# Swapping residues in a nanobody against a Shimia DUF6477 protein

The target is a DUF6477 family protein from Shimia, possibly a single domain of it.

Target sequence: MQDILAKLDRLNRPRLLVRAAKAGATEYARDQDLRRHISHRNLPQYSEALSYLYELENTVDQQRRNGSAAYSIVKHIDLLIAMLGEAQLLRATQSF

The binder is a nanobody (VHH), which starts as: EVQLVESGGGLVQAGGSLRLSCVASGIDISDGWMAWYRQPPGNERDWVATILGPVKLYADSVKGRFTVSRDNAKNTLYLQMNSLEPEDTATYYCWDHDNDIWGQGTLVTVSS

The two are predicted to dock like this:
Amino acid sequence: MQDILAKLDRLNRPRLLVRAAKAGATEYARDQDLRRHISHRNLPQYSEALSYLYELENTVDQQRRNGSAAYSIVKHIDLLIAMLGEAQLLRATQSF
Amino acid sequence: EVQLVESGGGLVQAGGSLRLSCVASGIDISDGWMAWYRQPPGNERDWVATILGPVKLYADSVKGRFTVSRDNAKNTLYLQMNSLEPEDTATYYCWDHDNDIWGQGTLVTVSS
Repeated sequence: MQDILAKLDRLNRPRLLVRAAKAGATEYARDQDLRRHISHRNLPQYSEALSYLYELENTVDQQRRNGSAAYSIVKHIDLLIAMLGEAQLLRATQSF
Repeated sequence: EVQLVESGGGLVQAGGSLRLSCVASGIDISDGWMAWYRQPPGNERDWVATILGPVKLYADSVKGRFTVSRDNAKNTLYLQMNSLEPEDTATYYCWDHDNDIWGQGTLVTVSS
């Protein structure tokens, strides 16, 4: 079973999307940025949140590739921001 | 104006089934990112199911019992609930992630 961080390291997305998401993640706040995607009472742990977002981001990227009318670049960037933010937090808990 | 309206809730005995509907107006929910949440009495809102395009995700507590689906022609989101248990008692809400719009909820009560 593959580690979620390893799965994220293998993601291949257009450079413009990655650059925008990295810029947005510099001021990442779970209570704001993650709650756009997960509206639980208590936010899930970092790895659980990542697994959920990873599944949905893959579908959003397929919509981009297919030219779906449902696709929004702004929402895709918001999703990538949350994924990068959660990944950074997860890594921080593993390296202290 | 933009609205999500849930219906189909009610009282049902354990083991029974219900189908919830969420009718959207003022927005097109086709292939979009939609979800069902529920709020049990005296508790906070919990995630139930998510649909985005062809992908469907479920909370572990409902996997195999609940099915989320969408009828694009009717602009309607559904939640088919089978093998209902008393712990499924809650107000169920639909949510349009992309527009951040919630319905008003429909109450489901599962009696033993």

Numbering is sequential along each chain and follows no antibody scheme. The target's site combines helical residues, including H37, Y52, L56, T59, Q63 and K75, with a loop carrying S39, H40 and R41. The nanobody meets it with all three CDR loops and several framework residues.

All structures and changes in binding here come from prediction, not measurement. Each trial alters the current lead, the best design so far, and is judged against it.

## Trial 1: D31T and K56M

In the binder, D31 of CDR1 makes a backbone hydrogen bond to target Q63, while K56 of CDR2 has no lasting target contact. If you make both swaps, predicted binding goes up, and the pair is carried forward.

T31 keeps the backbone bond, and M56 stays off the target. Elsewhere, binder Y37 gains a hydrogen bond to target H40, and binder V55 eases away from target T59. Neither swap can be credited separately.

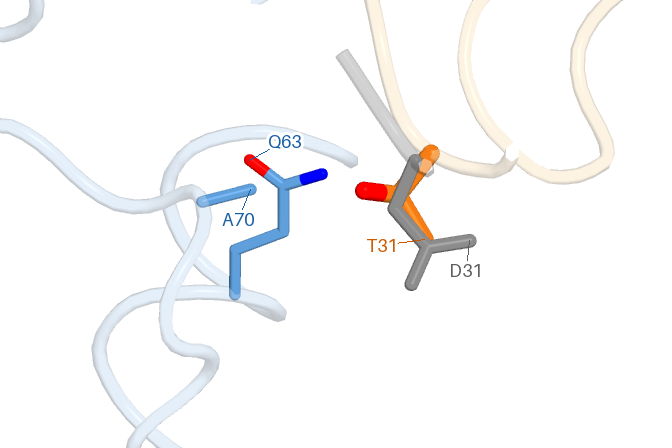
D31T near target Q63 and A70, with the old side chain gray, the new one orange and target residues blue. Only one of the repeated predictions is pictured each time, with dashes for its possible hydrogen bonds; the text counts only contacts that most of the models share.

## Trial 2: V55T

Binder V55, in CDR2, only grazes target E55, L56 and T59. With this swap, the nanobody is predicted to bind more tightly, and it becomes the current lead.

T55 hydrogen-bonds to target T59. Threonine is shaped like valine but has a hydroxyl in place of one methyl, so it probably adds the bond without needing extra room.

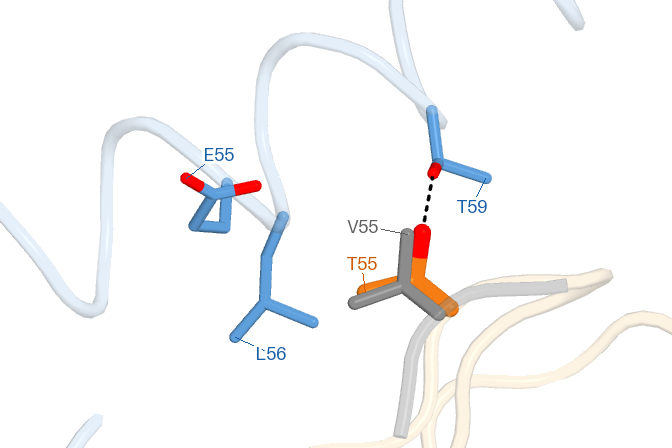
V55T beside target E55, L56 and T59.

## Trial 3: T55A

Alanine now replaces the binder threonine that hydrogen-bonds to target T59. Our calculations indicate that this disfavors complex formation, so T55 stays.

A55 merely brushes target L56 and T59. It has no hydroxyl, and the missing bond is the likely cost.

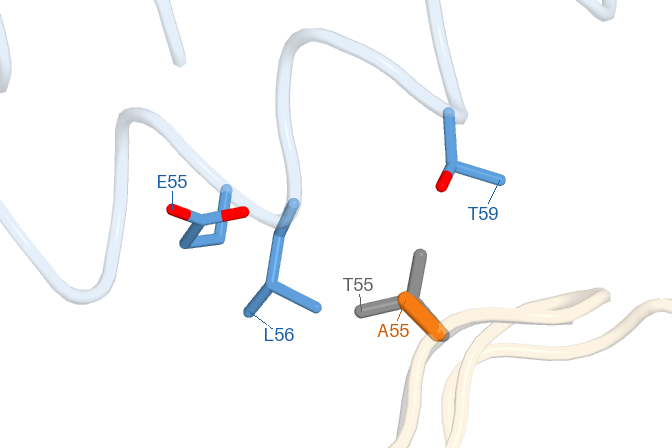
T55A beside target E55, L56 and T59.

## Trial 4: T31D and P54T

In the current lead, binder T31 now only skims target Q63 and A70, and P54 of CDR2 lightly touches target T59. Predicted affinity after these swaps is improved, and both are kept.

The restored D31 makes a backbone hydrogen bond to target Q63, while T54 has no consistent target contact. Removing proline might let CDR2 relax, but the trial cannot separate that from the return of aspartate.

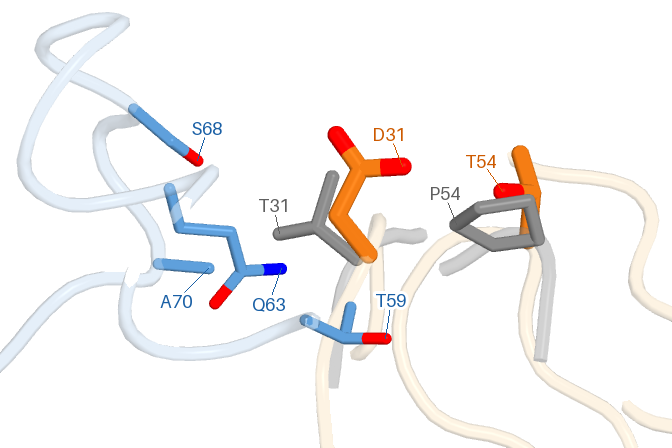
T31D and P54T with target T59, Q63, S68 and A70.

## Trial 5: T50Q and L57F

Both positions lie in CDR2. T50 hydrogen-bonds to target Y52 and rests against target Y52 and L56, while L57 lies along target Y52, E55 and L56. If you make these swaps, predicted binding drops sharply, and the current lead stands.

The variant cannot be placed reliably on the target. Both side chains grow, so crowding is plausible, though either might be responsible.

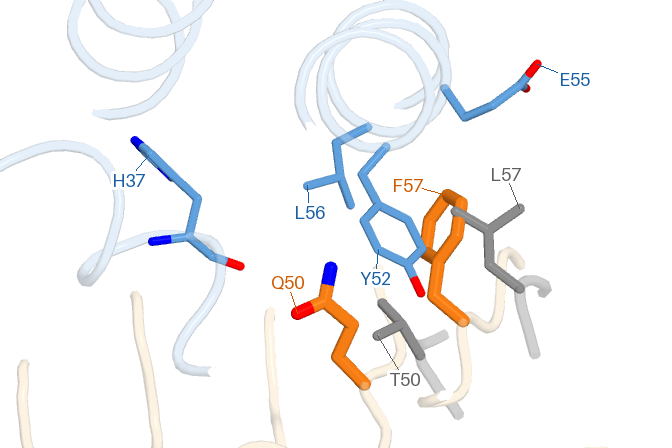
T50Q and L57F with target H37, Y52, E55 and L56.

## Trial 6: T50S

Binder T50, which bonds to target Y52 and touches target L56, here loses just a methyl group. This nanobody is predicted to bind far more loosely, so threonine stays.

No dependable model of the complex emerges. Since serine retains the hydroxyl, the methyl probably matters, either by filling space or by holding the hydroxyl in position.

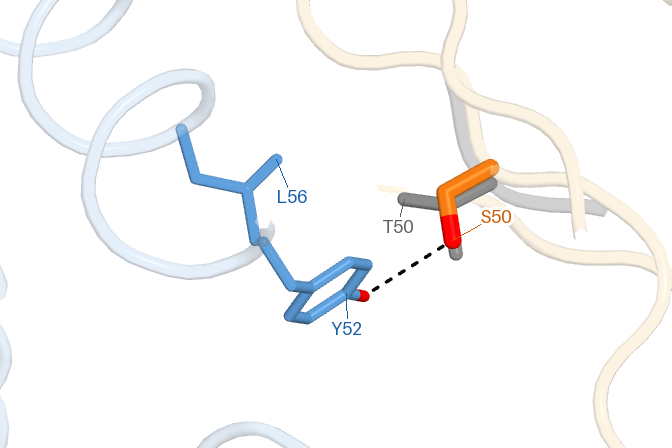
T50S beside target Y52 and L56.

## Trial 7: D31I and D98N

Binder D31 has its backbone bond to target Q63. D98, in CDR3, leans on target K75 and makes a backbone hydrogen bond to it. Our calculations indicate that the swaps strongly disfavor complex formation, and both are dropped.

The binding geometry becomes uncertain. Two negative charges disappear, one beside a target lysine, so lost attraction is one possible cause. An exposed, oily isoleucine is another.

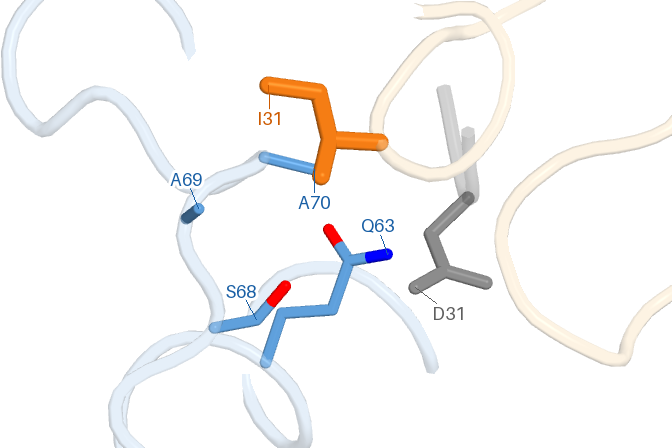
D31I, laid onto the earlier design's pose, near target Q63, S68, A69 and A70.

## Trial 8: L57I and W95Y

Binder L57 contacts target Y52, E55 and L56, and W95 of CDR3 sits against target H37. Predicted affinity after the swaps is greatly reduced, and neither is kept.

I57 retains leucine's partners, but the smaller ring of Y95 loses steady contact. Binder Y37 and H97 lose their hydrogen bonds to target S39 and H37, respectively, and binder T50 comes off target L56. H97 gains a backbone bond to target K75, while binder D60 approaches the like-charged target E48. The whole interface seems to shift, and either swap could drive that.

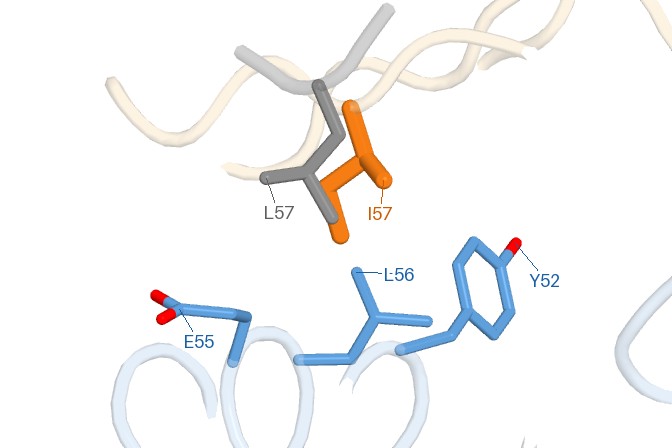
L57I beside target Y52, E55 and L56.

## Trial 9: L52A

Binder L52, in CDR2, nestles against target L56, T59 and V60. If you shorten it to alanine, predicted binding falls steeply, so leucine remains.

A52 hardly reaches target L56 and T59, and binder D98 stops packing against target K75. Leucine probably covers a largely nonpolar patch that a lone methyl cannot.

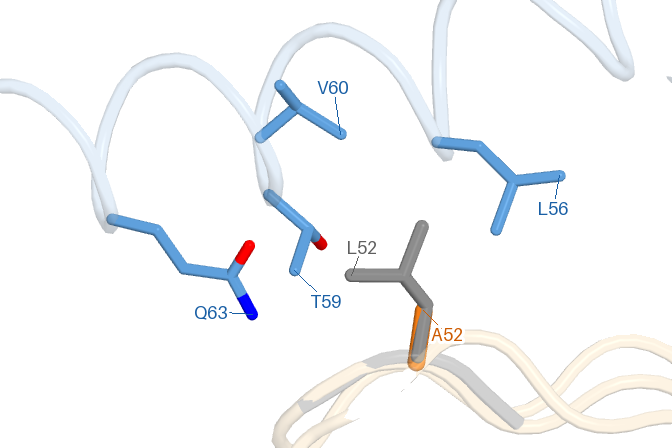
L52A with target L56, T59, V60 and Q63.

## Trial 10: M56I and L57V

Binder M56 has no stable target contact, whereas its neighbor L57 spans target Y52, E55 and L56. With this pair of swaps, the nanobody is expected to bind much more loosely, and it is set aside.

I56 also stays off the target, and V57 reaches only target Y52. Binder W95 and H97 lose their packing against target H37, although binder D98 gains a salt bridge to target K75. Valine's shorter reach is a likely cause, but M56I may contribute.

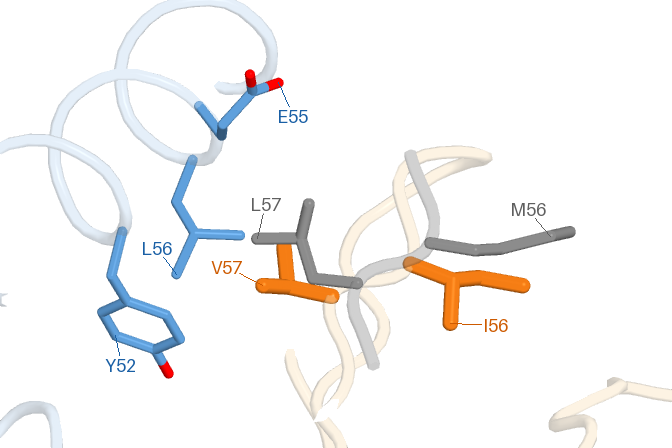
M56I and L57V with target Y52, E55 and L56.

## Trial 11: T55V

This swap returns binder T55, the hydrogen-bond partner of target T59, to valine. Our calculations indicate that it disfavors complex formation, so threonine is retained.

V55 makes only glancing contact with target T59. Together with trials 2 and 3, this points to the hydroxyl as the useful feature.

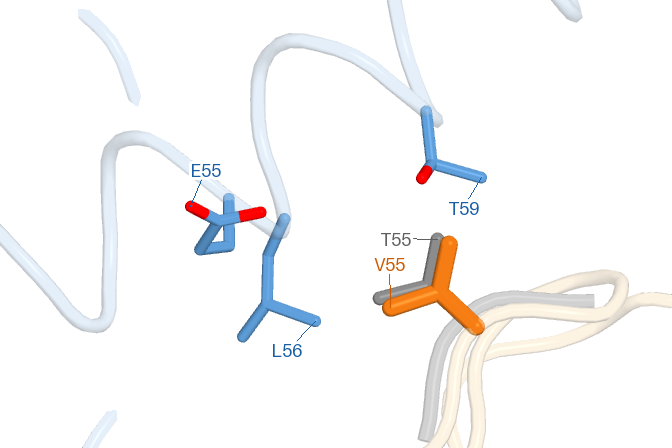
T55V beside target E55, L56 and T59.

## Trial 12: L57R and H97E

Binder L57 rests on target Y52, E55 and L56. H97, in CDR3, packs against target H37 and hydrogen-bonds both to it and to the backbone of target R36. Computed affinity after the swaps is much reduced, and the current lead holds.

There is no trustworthy pose to inspect. Both swaps put charges into packed positions, where shedding water may cost more than any new pairing repays.

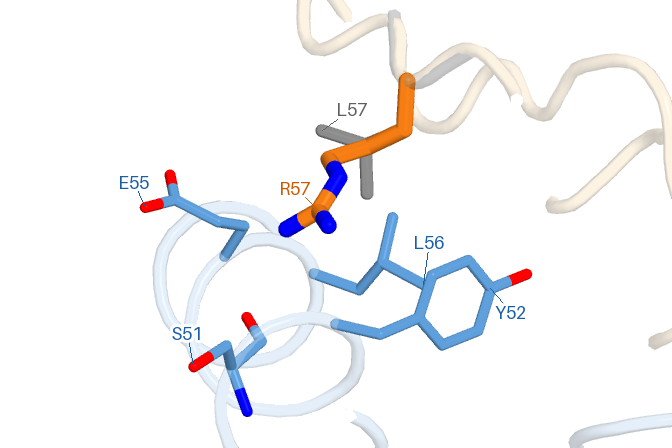
L57R, laid onto the earlier design's pose, near target S51, Y52, E55 and L56.

## Trial 13: W33Y and T50R

W33, in CDR1, bridges target H37, L56 and L79, and binder T50 sits against target Y52 and L56. If you make both swaps, predicted binding goes far down, and neither is carried forward.

The modelled complex is too uncertain to yield contacts. Tyrosine may cover less than tryptophan, and arginine may not fit threonine's space, but their effects cannot be separated.

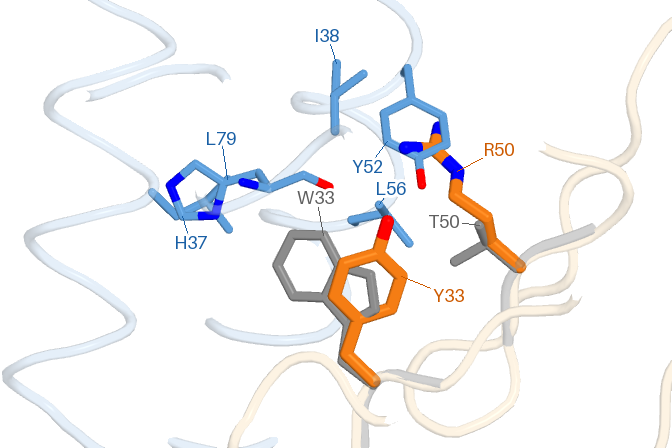
W33Y and T50R, laid onto the earlier design's pose, with target H37, I38, Y52, L56 and L79.

## Trial 14: L52Y

An aromatic ring replaces the binder leucine that covers target L56, T59 and V60. The variant is predicted to bind far more loosely, so L52 stays.

The new tyrosine keeps those partners and also touches and hydrogen-bonds to target Q63. However, binder D31 and D98 lose their backbone bonds to target Q63 and K75, respectively, even as D98 forms a salt bridge with that lysine. The extra bulk probably displaces neighboring loops, so a local gain can mislead.

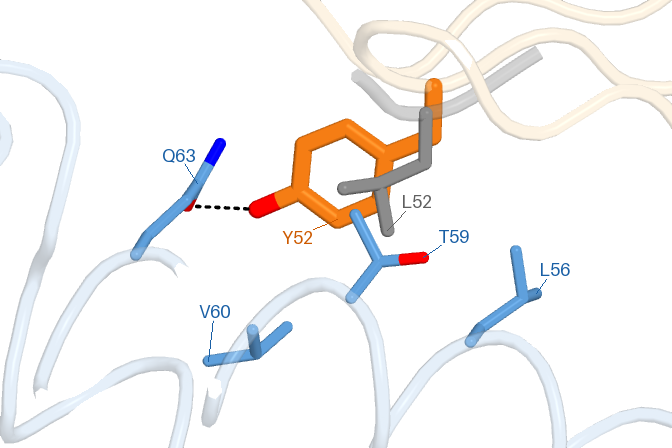
L52Y with target L56, T59, V60 and Q63.

## Trial 15: T50V and W95T

Binder T50 hydrogen-bonds to target Y52, and binder W95 lies against target H37. Our calculations indicate that these swaps heavily disfavor complex formation, and both are discarded.

No reliable arrangement is found. Valine lacks the hydroxyl for the bond, and threonine lacks tryptophan's broad ring, so either loss could account for the result.

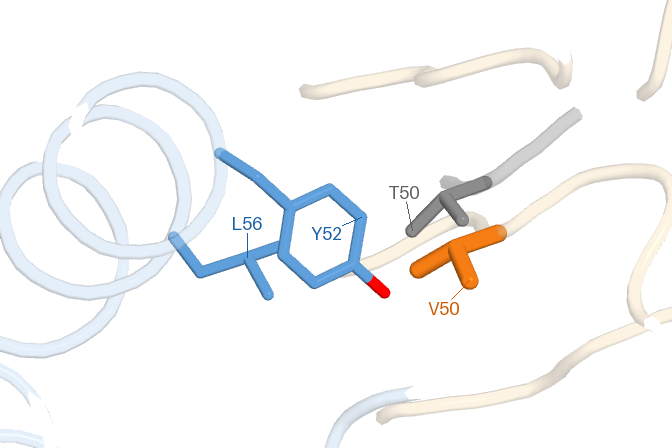
T50V beside target Y52 and L56.

## Trial 16: D31I and W95S

These swaps replace binder D31, with its backbone bond to target Q63, and binder W95, which touches target H37. Predicted affinity is sharply reduced, leaving the current lead in place.

The variant's contacts cannot be read with confidence. Serine probably leaves a gap where the ring was, but D31I also appears in trial 7 and may share the blame.

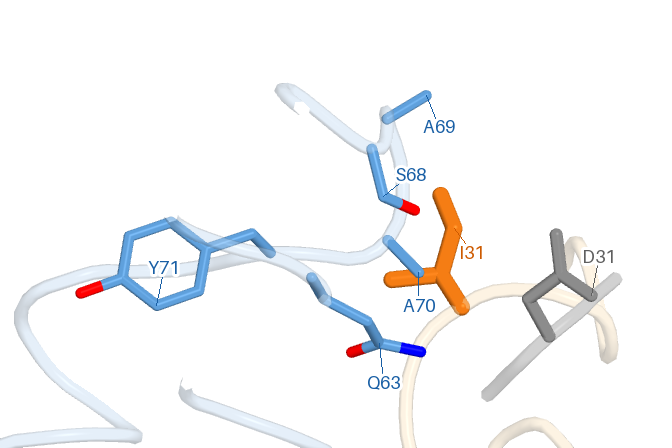
D31I, laid onto the earlier design's pose, near target Q63, S68, A69, A70 and Y71.

## Trial 17: G53D and L57V

G53, in CDR2, just skirts target T59 and Q63, while binder L57 contacts target Y52, E55 and L56. With both swapped, the nanobody is predicted to bind much more loosely and is not kept.

D53 remains marginal, and V57 no longer reaches target L56. Binder D31 loses its bond to target Q63, and target H37 loses both the packing of binder W95 and the hydrogen bond from binder H97. New contacts from binder W33 and D98 to target K75 apparently do not compensate. The resemblance to trial 10 suggests a role for valine, although replacing flexible glycine could also strain the loop.

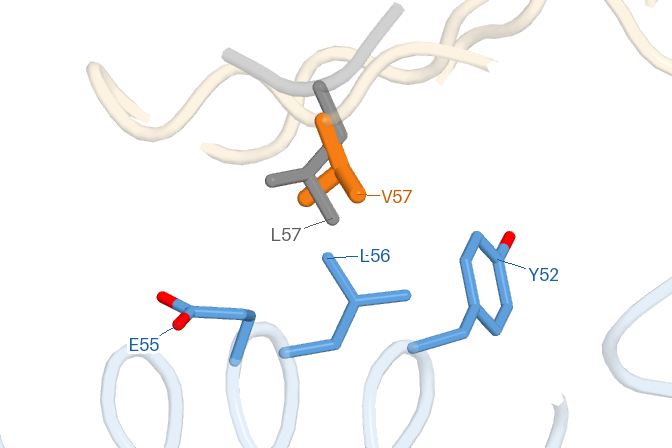
L57V beside target Y52, E55 and L56.

## The resulting design

The best design is the one from trial 4, predicted to bind far better than the start and modelled with a confident interface. It carries P54T, V55T and K56M, with position 31 back at aspartate.

Final sequence: EVQLVESGGGLVQAGGSLRLSCVASGIDISDGWMAWYRQPPGNERDWVATILGTTMLYADSVKGRFTVSRDNAKNTLYLQMNSLEPEDTATYYCWDHDNDIWGQGTLVTVSS

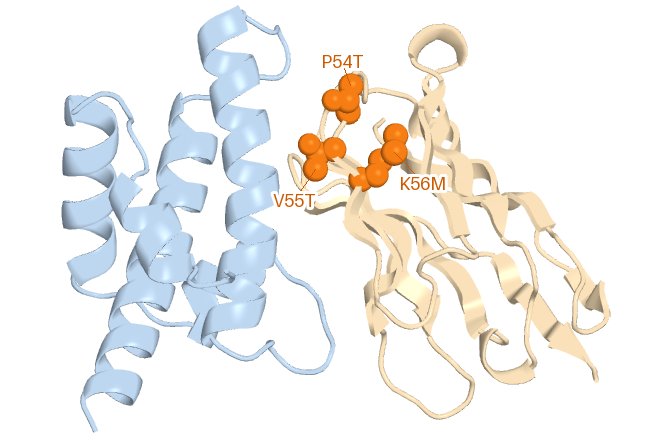
The whole final complex, with the target pale blue, the binder pale orange and side chains that differ from the start as orange spheres.

## What this target wants from a binder

The predictions favor a closely fitted CDR2 along the target helix bearing Y52, L56 and T59. Single swaps support threonine at binder position 50, with both its hydroxyl and its methyl, and leucine at 52, where alanine seems too small and tyrosine too large. They also support threonine at 55, which hydrogen-bonds to target T59.

Paired swaps suggest, less directly, keeping binder L57 on that helix and the rings of W33, W95 and H97 around target H37. They likewise favor binder D31 and D98, beside target Q63 and K75. Framework residues Y37, E44, W47 and W102 meet the target loop from S39 to R41, but their preferences are untested.

The predictions argue against resizing or adding charge to the packed positions, and against trading established contacts for one new salt bridge or hydrogen bond. The swaps that survive all lie at binder positions 54 to 56, at the edge of the interface, and leave its central side chains intact.